# Nanobody design against Immunity protein 51

The target was Immunity protein 51 from Micromonospora, or possibly one domain of it.

Target sequence: MLDDPATFAPFVLLEYPHAPGTYCLILTNEQMEEVAERFEEAGAEGNGHDWEALAEAVVQTREPGLADDLSFTSESGTFAVNSTNLDALRRLASILHSAYHDEALLSALLRDAGPDTSVR

Starting nanobody, numbered sequentially along the chain: EVQLVESGGGLVQAGGSLRLSCVASGISSLSVYMAWYRQPPGNERDWVATIFKSDSYYADSVKGRFTVSRDNAKNTLYLQMNSLEPEDTATYYCWDYIRRIWGQGTLVTVSS

In silico complex, binder last:
Amino acid sequence: MLDDPATFAPFVLLEYPHAPGTYCLILTNEQMEEVAERFEEAGAEGNGHDWEALAEAVVQTREPGLADDLSFTSESGTFAVNSTNLDALRRLASILHSAYHDEALLSALLRDAGPDTSVR
Amino acid sequence: EVQLVESGGGLVQAGGSLRLSCVASGISSLSVYMAWYRQPPGNERDWVATIFKSDSYYADSVKGRFTVSRDNAKNTLYLQMNSLEPEDTATYYCWDYIRRIWGQGTLVTVSS
């Protein structure tokens, strides 16, 4: 059973209707603009590629065991990550949701991501 | 307030074609992830087609006959329906996966 829409808001966690058993976690341009200032302070735009770079860094440092379960398909207007492992997406969603709503945490995660991403 | 309004439904003979439109208002652009669903009389809503960015996906029952597309300048989602069959009779709804809103529906009746 997928989570209540509010659990990871504004991220959307869904199952693909054309590929049952495959799930996606999405954040769109409108919602990324709400927190873009934190990314700009770190030298990035705060677009979908920047969220992807942050998510990859978070996985590498906090949940390296999830890396093989995740497939990113982000574009500038959309952060998107896919998996057949719903629990992997829930774990990632929890961290990103917290960062979205806690600017100190987001700033800290962006600093920890370092200059080797599209995030500075 | 964001609203989705479908149009283009009607009565058509089997083998015919229709083009449905879903106009979005109260937003600057369509969501990246939109769909068409249909509800046959007395049944549950069934997934018909999805458009995600530039990719399109179809239910097996409509593959090759239906085409989903969008015009971002007009904030409009389309469903081109060709080779219609009586089994395609339903109320058709557009769905925004991101905003989680439904349109009001447009009725398509395909007569034999």

No experiments stand behind these structures or binding outcomes; all are predictions.

## Variant 1: binder positions 32 and 98

Leucine in place of both Val32 and Ile98 was predicted to be detrimental to binding. In CDR3, Leu98 kept isoleucine's contact with target Thr28 and added Ile26, while position 32 in CDR1 stayed peripheral. Binder Phe52 gained target His18, but Tyr33 lost target Leu14 and Tyr16, and Lys53 lost target Thr78. Those losses may have outweighed the gains, and the starting design remained the baseline.

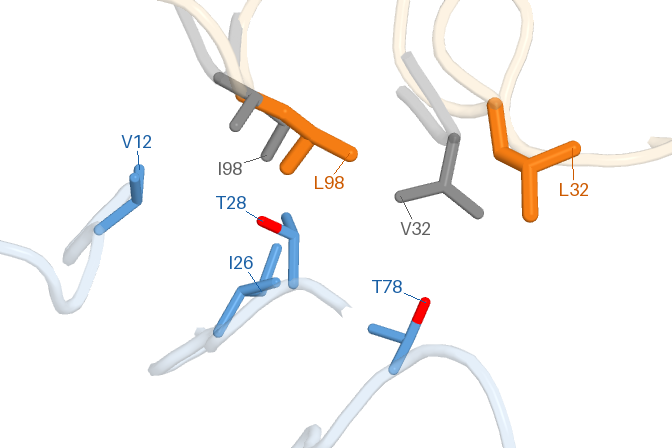
Leucines at binder positions 32 and 98 near target Ile26, Thr28 and Thr78, with old side chains gray, new ones orange and target residues blue. Throughout, dashed lines are the polar contacts of just the one model drawn; the discussion ignores those that don't recur across predictions.

## Variant 2: binder position 33

With arginine in place of Tyr33, predicted affinity decreased sharply. The CDR1 tyrosine had rested against target Leu14, Tyr16 and Ile26, whereas the variant could not be placed reliably. This largely hydrophobic patch probably offered little to compensate a positive charge. Tyr33 stayed.

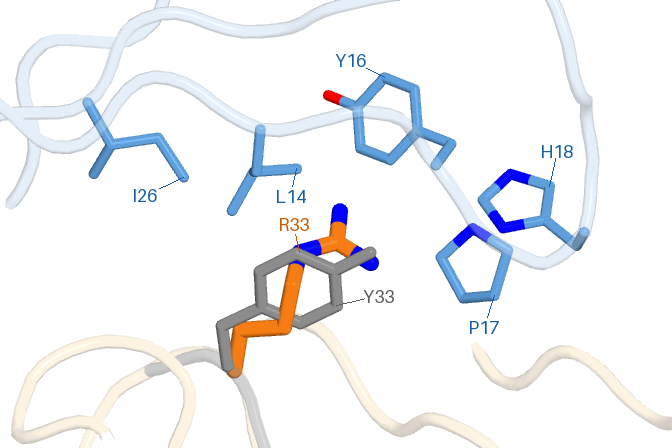
Arginine in place of Tyr33, overlaid on the earlier pose, near target Leu14, Tyr16 and Ile26.

## Variant 3: binder positions 98 and 100

With leucine in place of Ile98 and serine in place of Arg100, computed affinity came out far behind the baseline. The original CDR3 residues had met target Thr28 and Pro5, respectively. Serine may have been too short to reach the proline, but no dependable pose emerged to show this. Neither substitution was kept.

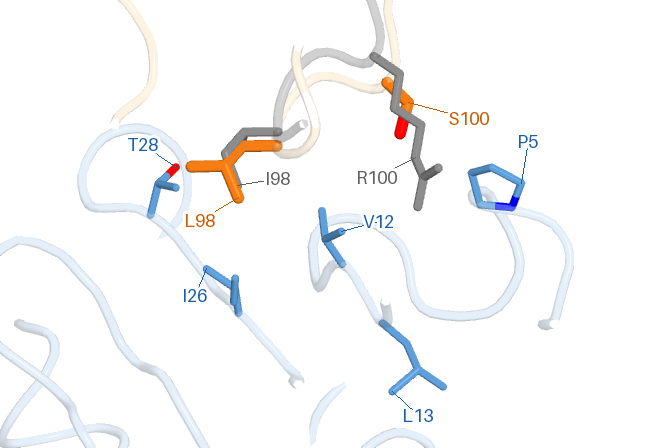
Leu98 and Ser100 of the binder near target Pro5, Ile26 and Thr28.

## Variant 4: binder positions 53, 97 and 98

Given leucine in place of Lys53, isoleucine in place of Tyr97 and valine in place of Ile98, the binder was predicted to underperform the baseline badly. Its position on the target became uncertain. In CDR2, Lys53 had formed a salt bridge with target Glu75 and a hydrogen bond to the Thr73 backbone, both impossible for a leucine side chain. Tyr97 had covered target Leu14 and Pro17, and Ile98 had met Thr28. No single cause could be identified, and the baseline stood.

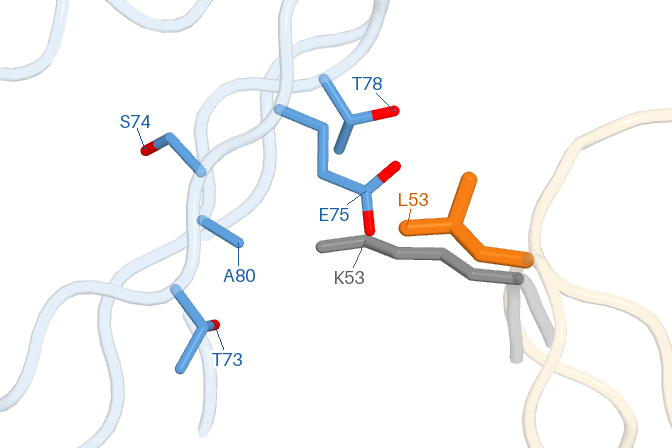
Leucine in place of Lys53 near target Thr73, Glu75 and Thr78.

## Variant 5: binder positions 57 and 99

With threonine in place of Tyr57 and phenylalanine in place of Arg99, the binder was expected to bind much less strongly. The pair removed a ring that lay against target His18 and a charge that paired with target Glu30. Either loss could explain the lack of a well-defined complex, and both substitutions were dropped.

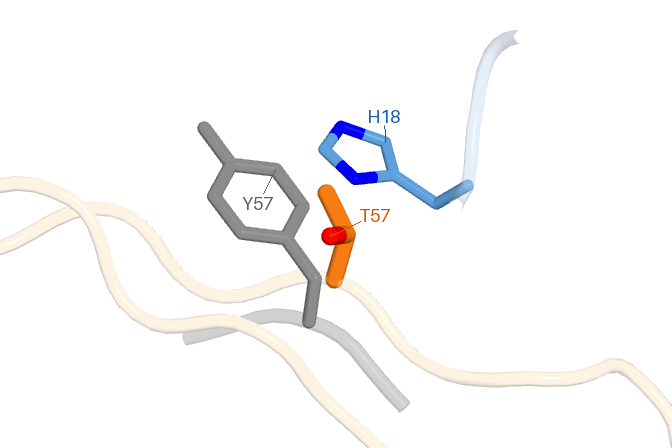
Threonine in place of Tyr57 beside target His18.

## Variant 6: binder positions 52, 99 and 100

Aspartate in place of Phe52, isoleucine in place of Arg99 and lysine in place of Arg100 were together highly detrimental to predicted binding. Asp52 lost phenylalanine's packing against target Tyr16 and Ile26, and Ile99 lost the salt bridge to target Glu30. Lys100 only grazed target Pro5, Val12 and Leu13, while binder Lys53 slipped off target Thr78. With hydrophobic and charged contacts both eroded, the baseline was retained.

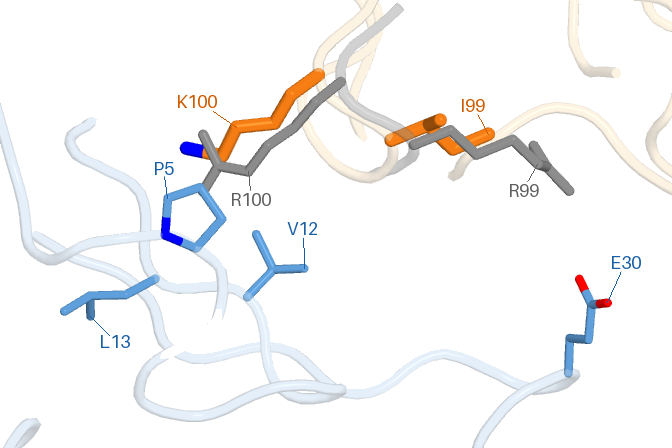
Ile99 and Lys100 of the binder near target Pro5, Val12, Leu13 and Glu30.

## Variant 7: binder position 97

With phenylalanine in place of Tyr97, predicted affinity increased. Both rings lay against target Leu14 and Pro17, so the contacts alone did not explain the gain. Removing a hydroxyl may have suited these nonpolar neighbors, since polar groups are costly to shield from water without a partner. Phe97 entered the baseline.

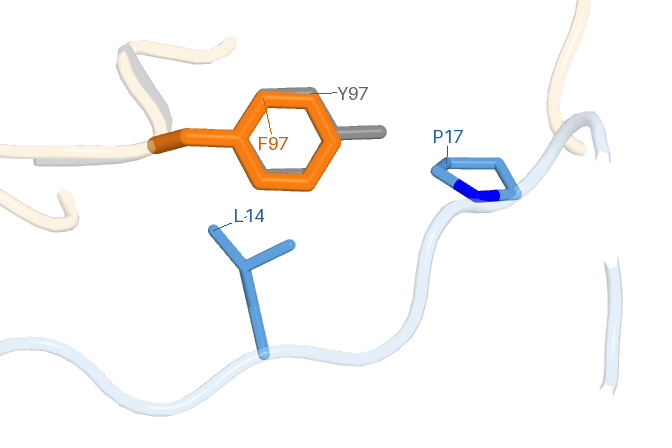
Phenylalanine in place of Tyr97 beside target Leu14 and Pro17.

## Variant 8: binder position 57

With aspartate in place of Tyr57, modeled affinity came out far behind the baseline. The tyrosine had packed against target His18, and without it no reliable pose was found. A short, charged side chain probably could not replace the ring's broad surface, a reading also consistent with the threonine in variant 5. Tyr57 was retained.

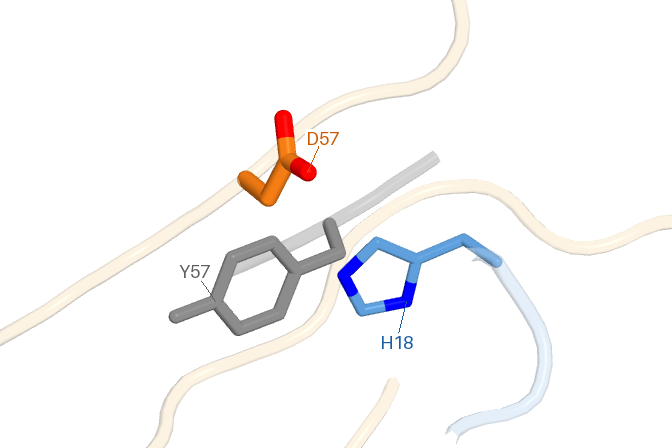
Aspartate in place of Tyr57 beside target His18.

## Variant 9: binder positions 98 and 99

Carrying leucine in place of Ile98 and tyrosine in place of Arg99, the binder was predicted to underperform the baseline by a wide margin. Ile98 had been touching target Ile26 and Thr28, and Arg99 had paired with Glu30; the variant's own contacts could not be established. Loss of that salt bridge was a plausible cause, although Leu98 had also appeared in weaker variants. Both were discarded.

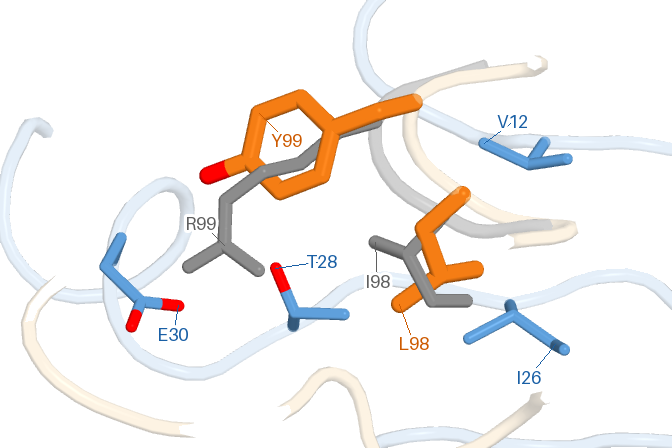
Leu98 and Tyr99 of the binder near target Ile26, Thr28 and Glu30.

## Variant 10: binder positions 32, 53 and 57

With serine in place of Val32, asparagine in place of Lys53 and leucine in place of Tyr57, the binder was expected to bind far less strongly. It adopted a different pose. Asn53 hydrogen-bonded to target Thr28, abandoning lysine's partners Thr73 and Glu75. Leu57 merely brushed target Glu75, where tyrosine had covered His18, and Ser32 lost valine's faint contact with target Thr78. Changing both CDR2 contacts may have unseated the binder. The baseline was unchanged.

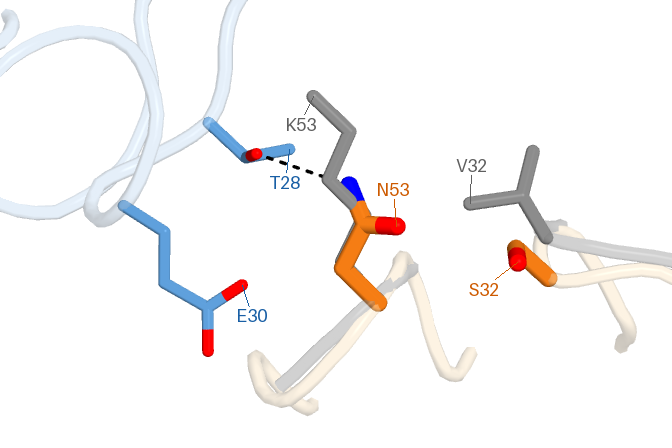
Ser32 and Asn53 of the binder near target Thr28 and Glu30, with the old binder overlaid on the new pose.

## Variant 11: binder positions 33 and 54

Leucine in place of Tyr33 together with arginine in place of Ser54 was predicted to be beneficial. Leu33 held on to target Leu14 but gave up Tyr16 and Ile26. In CDR2, where serine had made no lasting contact, Arg54 formed a salt bridge with target Glu75. That pairing may have offset the reduced packing, though the effects were not separated. Both substitutions were carried forward.

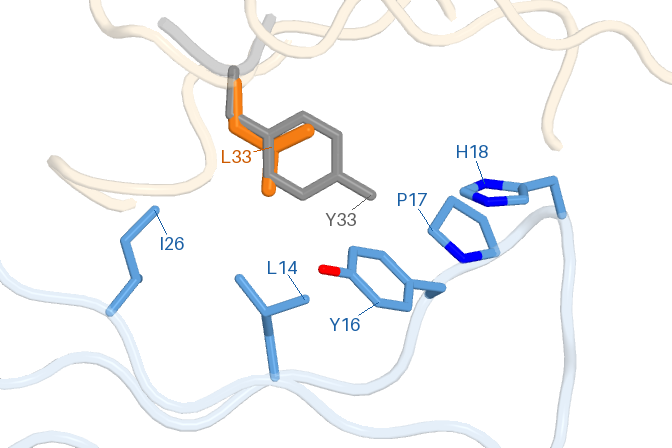
Leucine in place of Tyr33 near target Leu14, Tyr16 and Ile26.

## Variant 12: binder positions 33 and 97

With alanine in place of Leu33 and aspartate in place of Phe97, computed affinity decreased steeply. Both original residues had packed against target Leu14. Ala33 no longer reached it, and Asp97 only skimmed target Val12 and Leu14, losing Pro17. Binder Lys53 also lost its packing against target Glu75. Uncovering a hydrophobic patch while placing a charge beside it was probably costly, and the baseline stood.

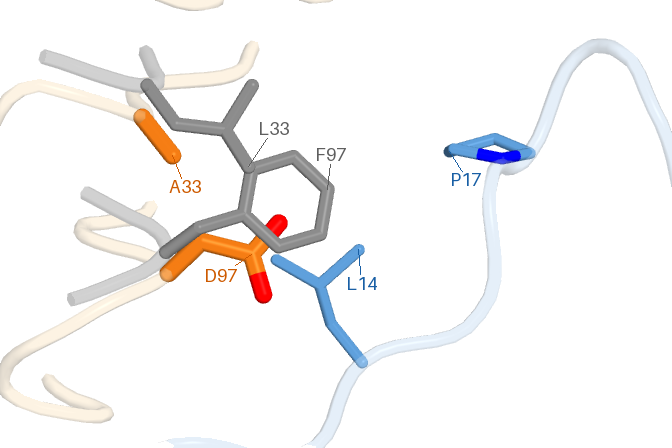
Ala33 and Asp97 of the binder near target Leu14 and Pro17.

## Variant 13: binder positions 29, 34 and 53

With tyrosine in place of Ser29, leucine in place of Met34 and methionine in place of Lys53, predicted affinity came out about even with the baseline. In CDR1, Tyr29 gained a hydrogen bond to the backbone of target Glu30, while position 34 stayed out of contact. Met53 preserved packing against target Glu75 and Thr78 but lost the hydrogen bond to Thr73. None of the three was adopted.

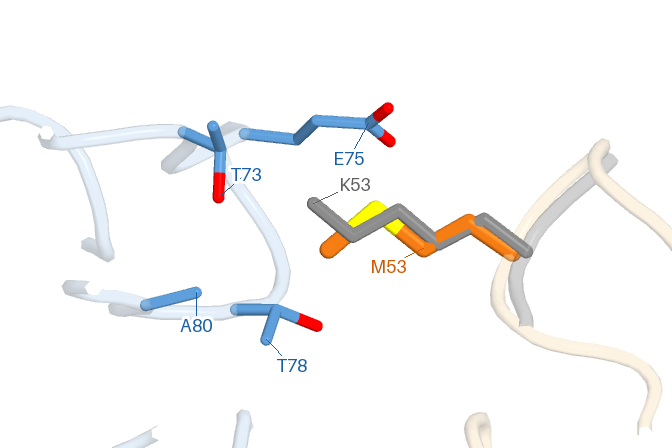
Methionine in place of Lys53 near target Thr73, Glu75 and Thr78.

## Variant 14: binder positions 33 and 98

Given alanine in place of Leu33 and valine in place of Ile98, the binder was predicted to perform much like the baseline. Ala33 lost target Leu14, and Val98 kept target Thr28 but lost Ile26. The contacts did not explain this tolerance, but it suggested that Asp97, alone or combined with Ala33, had driven the decline in variant 12. Leu33 and Ile98 stayed.

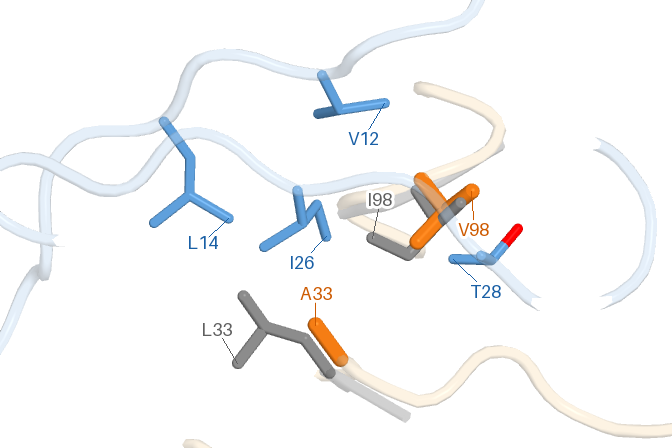
Ala33 and Val98 of the binder near target Leu14, Ile26 and Thr28.

## Variant 15: binder positions 52 and 54

With tyrosine in place of Phe52 and leucine in place of Arg54, the binder was expected to bind about as strongly as before. Tyr52 lightly touched target Tyr16, Ile26, Thr73 and Ala80, where phenylalanine had packed against the first two. Leu54 lost the salt bridge to target Glu75, so that pairing appeared dispensable here, unless Tyr52 compensated. The baseline was kept.

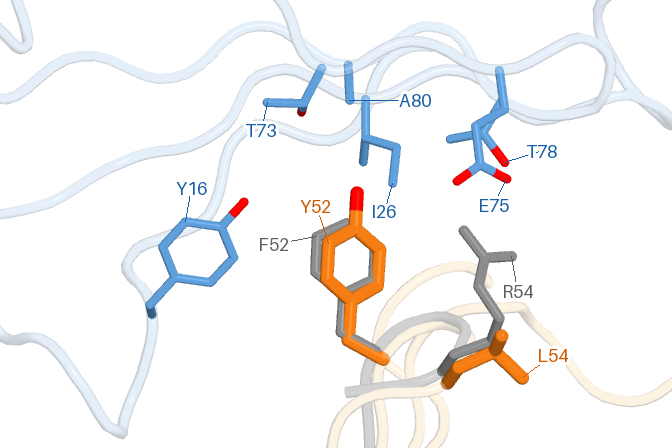
Tyr52 and Leu54 of the binder near target Tyr16, Ile26, Glu75 and Ala80.

## Variant 16: binder position 53

Methionine in place of Lys53, on its own, was roughly neutral for predicted binding. It again kept the packing against target Glu75 and Thr78 without the hydrogen bond to the Thr73 backbone. A long, flexible side chain seemed sufficient, perhaps because binder Arg54 supplied a charge for Glu75. Lys53 remained.

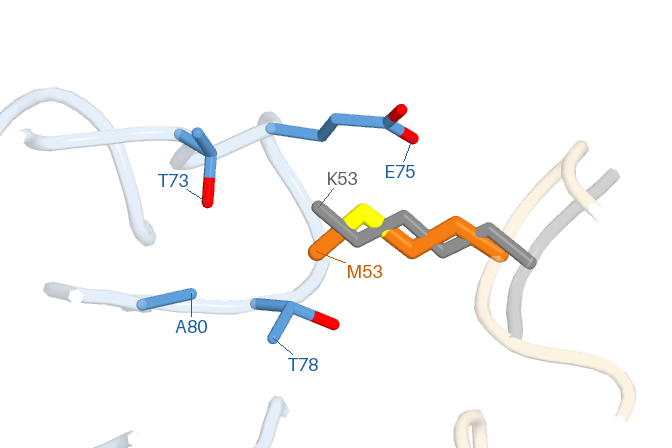
Methionine in place of Lys53 near target Thr73, Glu75, Thr78 and Ala80.

## Variant 17: binder positions 33, 52 and 53

With phenylalanine in place of Leu33, tyrosine in place of Phe52 and arginine in place of Lys53, predicted affinity increased. Phe33 extended beyond target Leu14 to Tyr16 and Ile26, which Tyr52 touched more lightly than Phe52 had. Arg53 kept lysine's contacts with target Thr73, Glu75 and Thr78 and added a salt bridge to Glu75. Fuller hydrophobic coverage and the charge pairing may both have helped. All three joined the baseline.

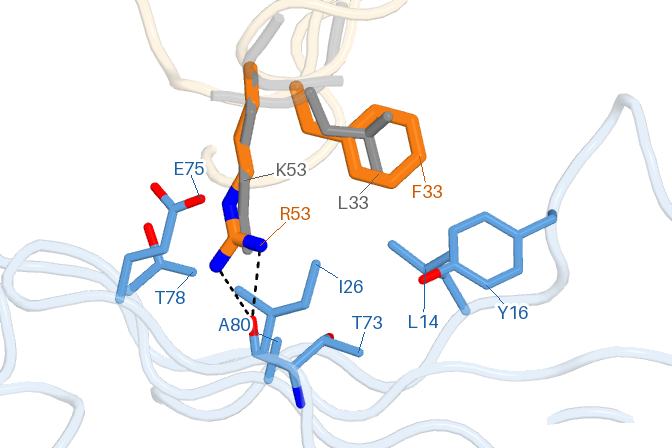
Phe33 and Arg53 of the binder near target Leu14, Tyr16, Ile26, Thr73, Glu75 and Thr78.

## Variant 18: binder position 52

With glutamine in place of Tyr52, modeled affinity came out behind the baseline. Tyrosine had brushed target Tyr16, Ile26 and Ala80, whereas glutamine brushed Tyr16 and His18. Both made only light contact, but a ring probably suited this largely nonpolar surface better than a flexible amide. Tyr52 was kept.

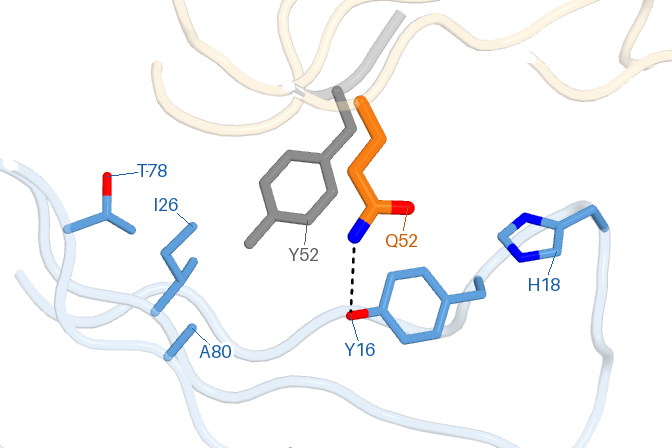
Glutamine in place of Tyr52 near target Tyr16, His18, Ile26 and Ala80.

## Variant 19: binder positions 33 and 97

Carrying lysine in place of Phe33 and tyrosine in place of Phe97, the binder was predicted to underperform the baseline severely. The two phenylalanines had covered target Leu14, Tyr16, Pro17 and Ile26, and the variant had no trustworthy pose. Tyr97 had been compatible with the starting complex, so the likelier cause was a charge at position 33, as in variant 2. Neither substitution was kept.

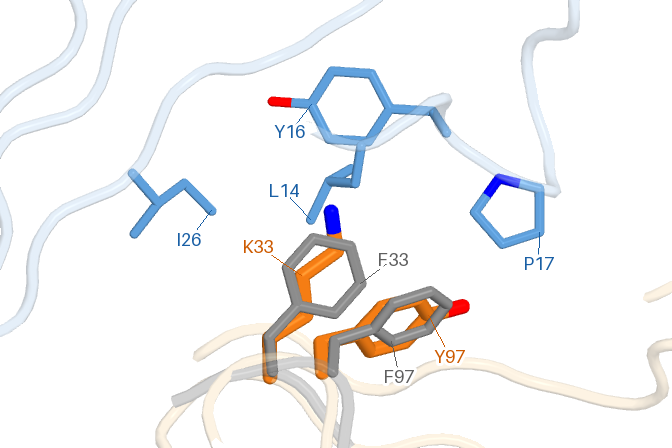
Lys33 and Tyr97 of the binder, overlaid on the earlier pose, near target Leu14, Tyr16, Pro17 and Ile26.

## Final design

Variant 17 was the best overall, with a confidently modeled interface and far better predicted binding than the start. It had accumulated Phe33, Tyr52, Arg53, Arg54 and Phe97.

Final sequence: EVQLVESGGGLVQAGGSLRLSCVASGISSLSVFMAWYRQPPGNERDWVATIYRRDSYYADSVKGRFTVSRDNAKNTLYLQMNSLEPEDTATYYCWDFIRRIWGQGTLVTVSS

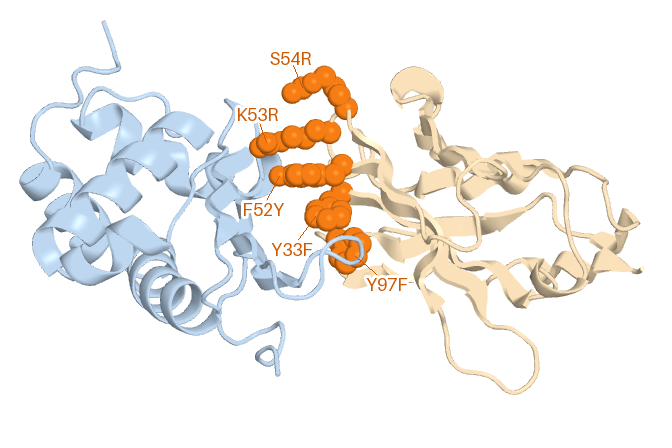
The final complex, with the target pale blue, the binder pale orange and side chains that differ from the start shown as orange spheres.

## What the predictions favored

The predictions favored nonpolar cover for target Leu14, Tyr16, Pro17 and Ile26, supplied by binder Phe33 and Phe97, with a ring alongside at position 52. Position 33 tolerated smaller nonpolar residues in some combinations. Binder Tyr57 lay against target His18, as did framework Trp47, which was never varied. Ile98 covered target Ile26 and Thr28.

Long, basic side chains suited the acidic sites: binder Arg53 and Arg54 paired with target Glu75, and Arg99 with Glu30. The charge at 53 or 54 could be given up when the other remained. Binder Arg100 met target Pro5 and hydrogen-bonded to the Leu13 backbone.

The predictions argued against charge at binder positions 33 and 97, glutamine or aspartate at 52, and loss of the ring at 57. Every variant with Leu98, or lacking Arg99 or Arg100, also had weaker predicted binding, though always alongside other substitutions.